User: The target is a bacterial 6,7-dimethyl-8-ribityllumazine synthase: MLKASKIKTTTATGGRFAIVASTYNAKYVDAMLRAAQAELKKAKAESVEIIRVPGAYEIPVVATKLARTQLPSLSAIICLGVILRGATTHAEHIGSAVSNALMQIQLQHEIPVIHEVLLLENEQQAKERCLGKEFNRGTEAAQTALEMARVIQKLNLSGSL

The starting design is a 76-residue minibinder: VTKEEIDALEAFLLKMRAILVAYLDFLDYVDYHGYDEDDEDMDEFLEVSKKIMDALYVAFLPLRKLYRRLKREANQ

Here is the predicted structure of the unmutated complex.
Amino acid sequence: MLKASKIKTTTATGGRFAIVASTYNAKYVDAMLRAAQAELKKAKAESVEIIRVPGAYEIPVVATKLARTQLPSLSAIICLGVILRGATTHAEHIGSAVSNALMQIQLQHEIPVIHEVLLLENEQQAKERCLGKEFNRGTEAAQTALEMARVIQKLNLSGSL
Amino acid sequence: VTKEEIDALEAFLLKMRAILVAYLDFLDYVDYHGYDEDDEDMDEFLEVSKKIMDALYVAFLPLRKLYRRLKREANQ
């Protein structure tokens, strides 16, 4: 009888991480934050710094400050937020602005910036994506951060001195 | 800084990189095969050896940047 393999986890030994998490929609964002912290701890991250901001729109300025000024450089930055779509298009404008800014920060500083600032239709979607034990976007964000940290580390060690 | 000192830094950086690459290869093996989370010996090894990244990798990048600058200036 074949023994089932354990689910693989990425070991992030020596990784330094930051999580920028909005306080708006705290029920859902805090659940993602706890899941991301748990996953980074399981992977033995060296440090995890948590910074809270009022809303999703405030995330990019903090992410770029961290990317530019942290010494030693962070292994990845995880961005967590929830934007619930209202009767207007402001939620889409905020979501688009954040997504564009986080991409620019990632490329400018060559630090992985994990984008889990969710633009959702309603609270049912937020419950499904943020509150599950096995299907949590915070867990997925941490797993992506760990994988990208390893990719960047390998690239930084390749080539000539 | 003398040319001989730059050469010594190069040799040191090559050895640091070799250790870091070997360690990342080991982590890839562990991630690919998995390990029993209740294995206290493996857990202790991973916990202790994480200091390789906390010290060597974090220092390697700025030291290589310094080396590259010194080597460039020595060639001018």

How does it sit?

Reply: Two helices lie against the target. Binder L13, L14, F60, R64, Y67 and R68 surround the target's terminal L161, while L20, V21 and Y57 cover target L157. Binder D28 and D31 form salt bridges with target R150, and Y23 and D31 reach the target's loop around T10 to T13. Every structure and outcome here is computed, and none is measured.

User: What do the binder changes Y67->E and R68->V do?

Reply: Predicted affinity decreases. Both original side chains rest against target L161, and R68 hydrogen-bonds to the backbone of target S160 and L161. E67 only grazes that tail and V68 lets go, probably leaving it less secure.

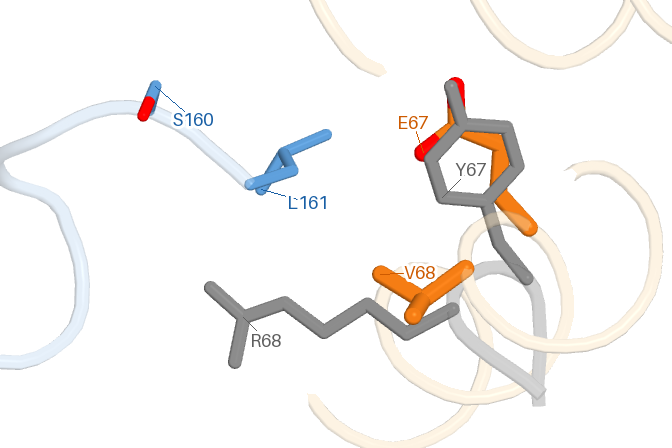
Binder R68->V and Y67->E beside target S160 and L161, with old side chains gray, new ones orange and target residues blue. Each close-up shows one of several predicted models, with close polar atoms joined by dashes; the text counts only contacts that most of the models share.

User: What about H33->R with K51->R?

Reply: This pair is expected to help and becomes the working design. Position 33 has no lasting contact either way, and R51 only brushes target E46. However, binder D54 now meets target T13 and G14 and no longer sits close to the like charge of target E46, which may relieve repulsion.

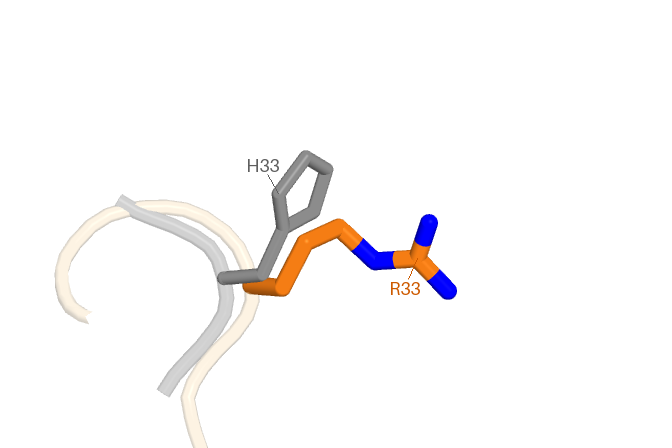
Binder H33->R, with no target residue near enough to draw.

User: And L27->I, Y32->E and D43->S?

Reply: They are expected to hurt. I27 settles against target A12, but S43 loses the aspartate's contact with target K44, and position 32 stays off the interface. No single cause stands out.

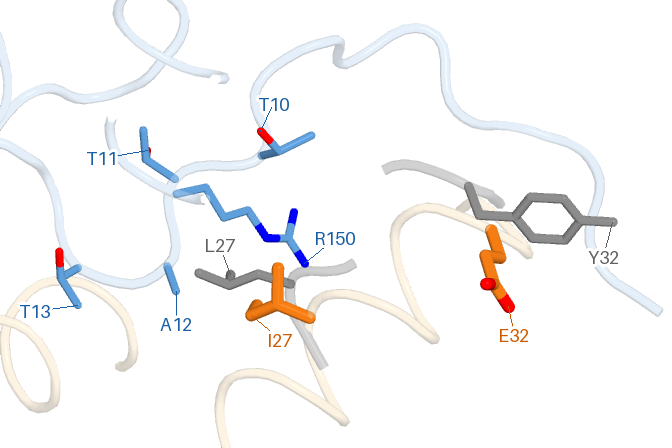
Binder L27->I and Y32->E, with target T10 to T13 and R150.

User: How does the mutant with F60->L and Y67->V fare?

Reply: Predicted affinity falls sharply. F60 spans target L157 and L161, and Y67 also covers the latter. L60 scarcely reaches target L157 and V67 makes no stable contact, suggesting that smaller side chains cannot fill this hydrophobic cluster.

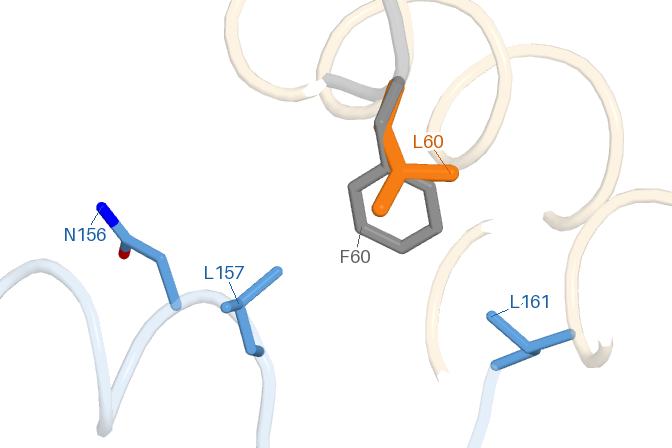
Binder F60->L near target N156, L157 and L161.

User: What happens with E47->S, K50->A and D54->Y?

Reply: Predicted affinity increases, and all three join the working design. S47 still touches target K44, while A50 gives up a hydrogen bond to the backbone of target A43. Y54 trades a salt bridge with target R16 for packing along target G14, G15, R16 and E46. Glycines leave backbone exposed for a flat ring to cover, a plausible but unisolated contribution.

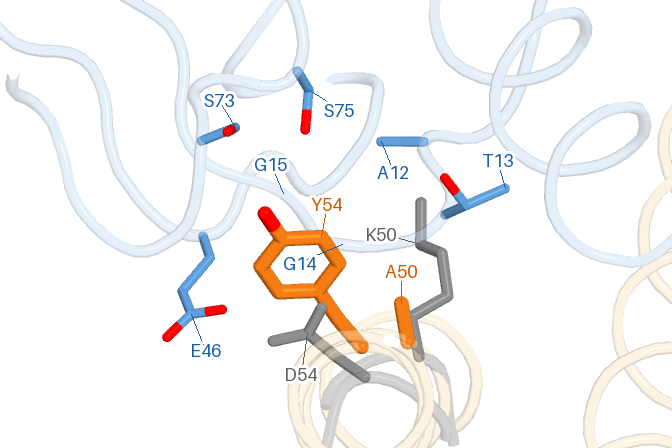
Binder D54->Y and K50->A near target A12 to G15 and E46.

User: And L27->I, R33->Y and D43->S?

Reply: This mutant is expected to help and is carried forward. Position 27 shifts from target A12, T13 and R150 to target T11 and T13. S43 replaces a salt bridge to target K44 with a hydrogen bond and packing, while Y33 makes no lasting contact. I27 and S43 also appear in an earlier losing mutant, so the accompanying residues seem to matter.

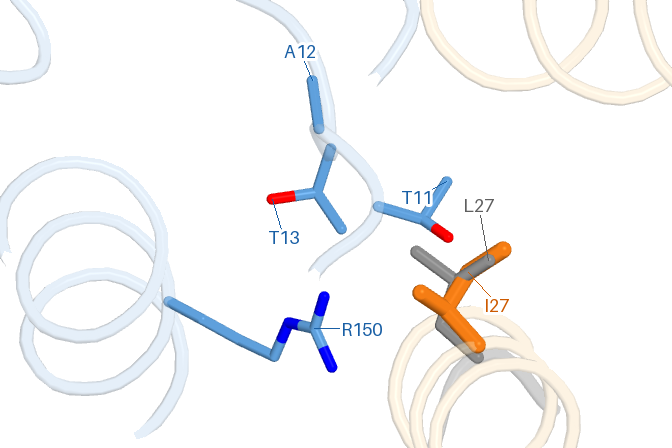
Binder L27->I beside target T11 to T13 and R150.

User: What do Y54->Q, F60->Y and R64->L do?

Reply: They are expected to hurt considerably. Q54 keeps target G14 but loses G15, Y60 no longer reaches target L161, and L64 cannot make the arginine's hydrogen bond to the backbone of target N156. Any of these losses could contribute.

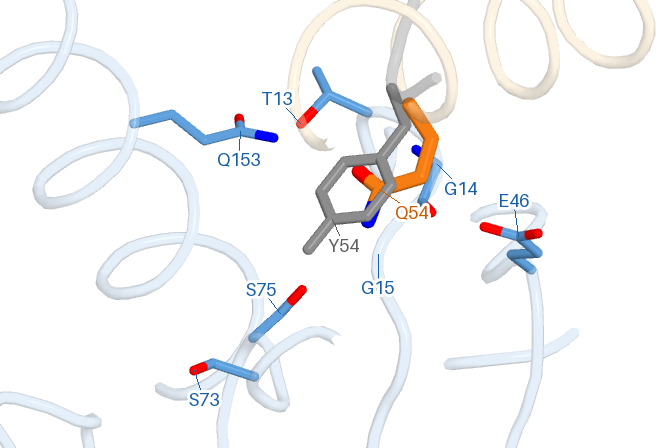
Binder Y54->Q near target T13, G14 and G15.

User: How about D31->T, A50->L and L61->Q?

Reply: There is a large drop in predicted affinity. D31 hydrogen-bonds to target T11 and pairs with target R150, whereas the neutral T31 does neither. Q61 loosens the contact with target N156. L50 touches more of the target than alanine does, apparently without compensating.

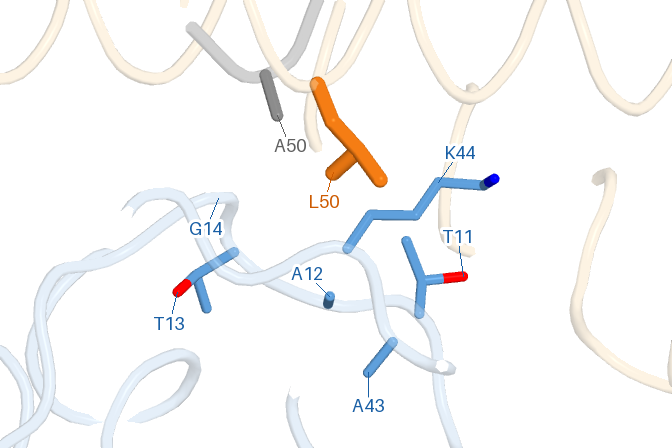
Binder A50->L near target A12, T13 and K44.

User: And D28->Y with S47->E?

Reply: Predicted affinity goes down. D28 forms salt bridges with target R150 and K154, while tyrosine merely skims the arginine. E47 gains contact with target K44, but the lost charge pairing probably matters more.

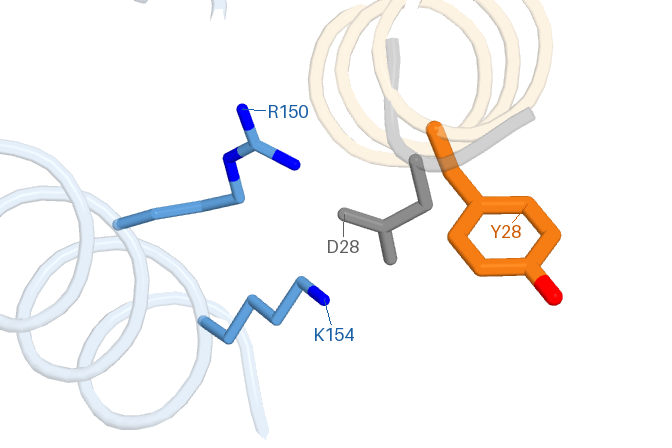
Binder D28->Y beside target R150 and K154.

User: What comes of Y35->W, A50->Y and F60->M?

Reply: Together they are expected to hurt badly. Position 35 remains peripheral, Y50 contacts target K44 instead of T13, and M60 keeps target L157 but loses L161. Each F60 replacement so far gives up that terminal leucine, although none is tested alone.

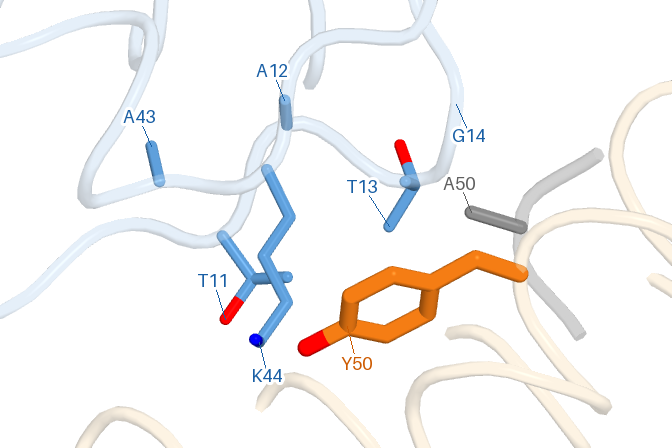
Binder A50->Y near target T13, A43 and K44.

User: What about Y33->H, R51->K and Y54->D?

Reply: Predicted affinity decreases. Positions 33 and 51 have little or no contact either way. D54 gains a salt bridge with target R16 and a hydrogen bond to the backbone of target G15, but loses the ring's packing there, and binder A50 leaves target T13. Packing may be worth more here than the polar contacts.

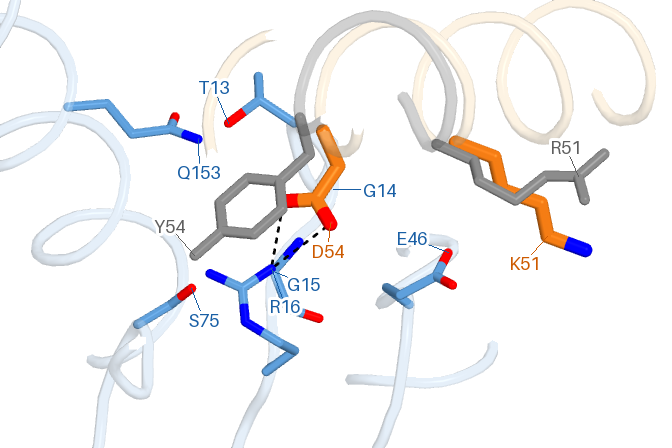
Binder Y54->D and R51->K near target G14, G15, R16 and E46.

User: And Y23->T with R68->Y?

Reply: This mutant's predicted affinity is much lower. T23 loses the tyrosine's contact with target T13, probably for lack of reach. Y68 still packs against target L161 and hydrogen-bonds to its backbone, but the bond to target S160 disappears.

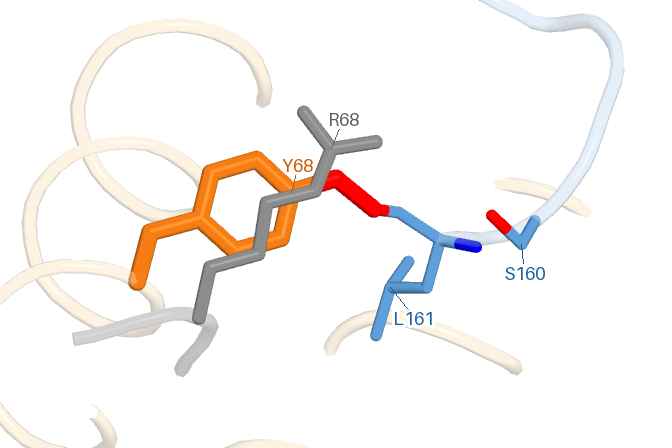
Binder R68->Y beside target S160 and L161.

User: How do L13->N, I27->V and Y57->R fare?

Reply: They are expected to hurt greatly. N13 and V27 retain their predecessors' contacts. Y57 lies across target Q153, N156 and L157 and hydrogen-bonds to the asparagine, while R57 leaves the latter two and bonds to target Q153 and the backbone of target T13. Binder D31 also loses part of its hold on target T11. The new bonds apparently cannot cover these losses.

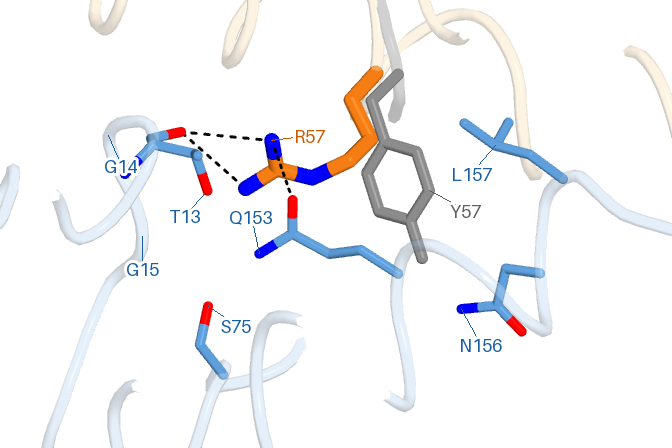
Binder Y57->R near target T13, Q153, N156 and L157.

User: What do Y33->H, Y54->H and R64->K do?

Reply: Predicted affinity declines. H54 still covers target G14 and G15, K64 keeps the arginine's contacts with target N156 and L161, and position 33 stays clear. The contacts do not explain this result.

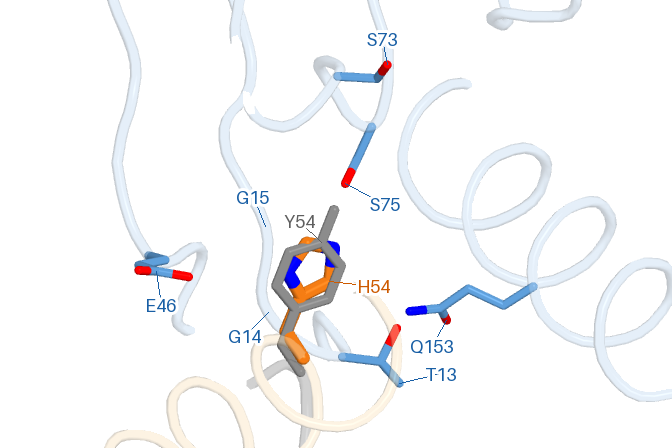
Binder Y54->H near target G14, G15 and E46.

User: And L14->F, Y23->H and R68->M?

Reply: These are expected to hurt. F14 and M68 both stay against target L161, but methionine cannot donate the arginine's hydrogen bonds to the tail's backbone. H23 also loses target T13. Either loss could be responsible.

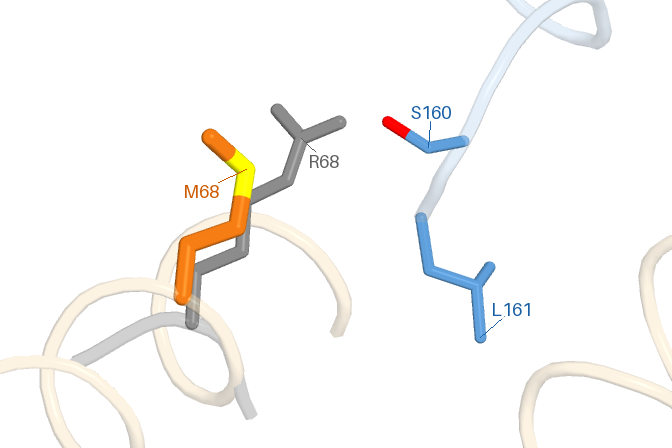
Binder R68->M beside target S160 and L161.

User: What about I27->L, Y33->H and R51->K?

Reply: Predicted affinity is lower, so the working design stands. L27 keeps target T11 and T13 and adds target R150, while positions 33 and 51 remain largely uninvolved. Elsewhere, binder Y23 and A50 lose target T13 and binder L61 loses target N156, hinting at an indirect effect on fit.

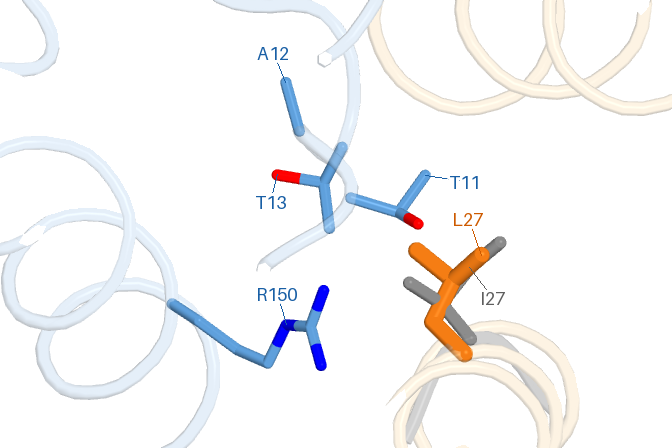
Binder I27->L beside target T11 to T13 and R150.

User: Which design is best overall?

Reply: The working design carrying L27->I, H33->Y, D43->S, E47->S, K50->A, K51->R and D54->Y has a confidently modelled interface and much higher predicted affinity than the start. Its sequence is: VTKEEIDALEAFLLKMRAILVAYLDFIDYVDYYGYDEDDEDMSEFLSVSARIMYALYVAFLPLRKLYRRLKREANQ

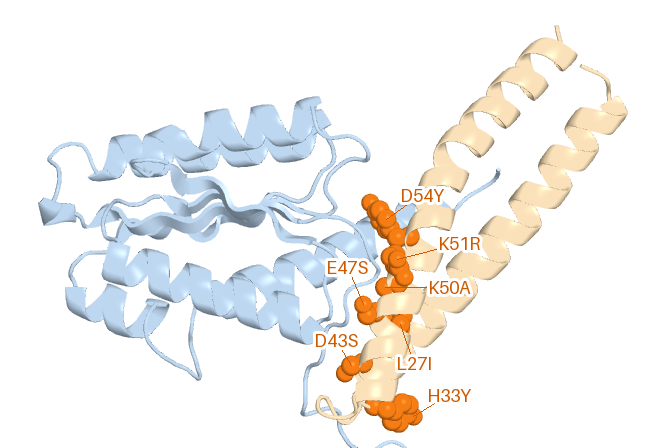
The final complex, with the target pale blue, the binder pale orange and side chains that differ from the start as orange spheres.

User: What does this target want from a binder?

Reply: The predictions favor large hydrophobic side chains around target L157 and L161, notably binder F60 and Y67, with R64 and R68 hydrogen-bonding to the nearby target backbone and Y57 spanning target Q153, N156 and L157. They favor the acidic binder D28 and D31 opposite target R150, with D28 also reaching target K154. Along the target's loop from T11 to G15, they prefer tyrosines at binder positions 23 and 54, isoleucine at 27 and a small alanine at 50.

They disfavor mutants that shrink the aromatics, neutralize those acids, remove the backbone hydrogen bonds or add bulk at binder position 50. Because the changes come in groups, each preference at a single position remains an inference.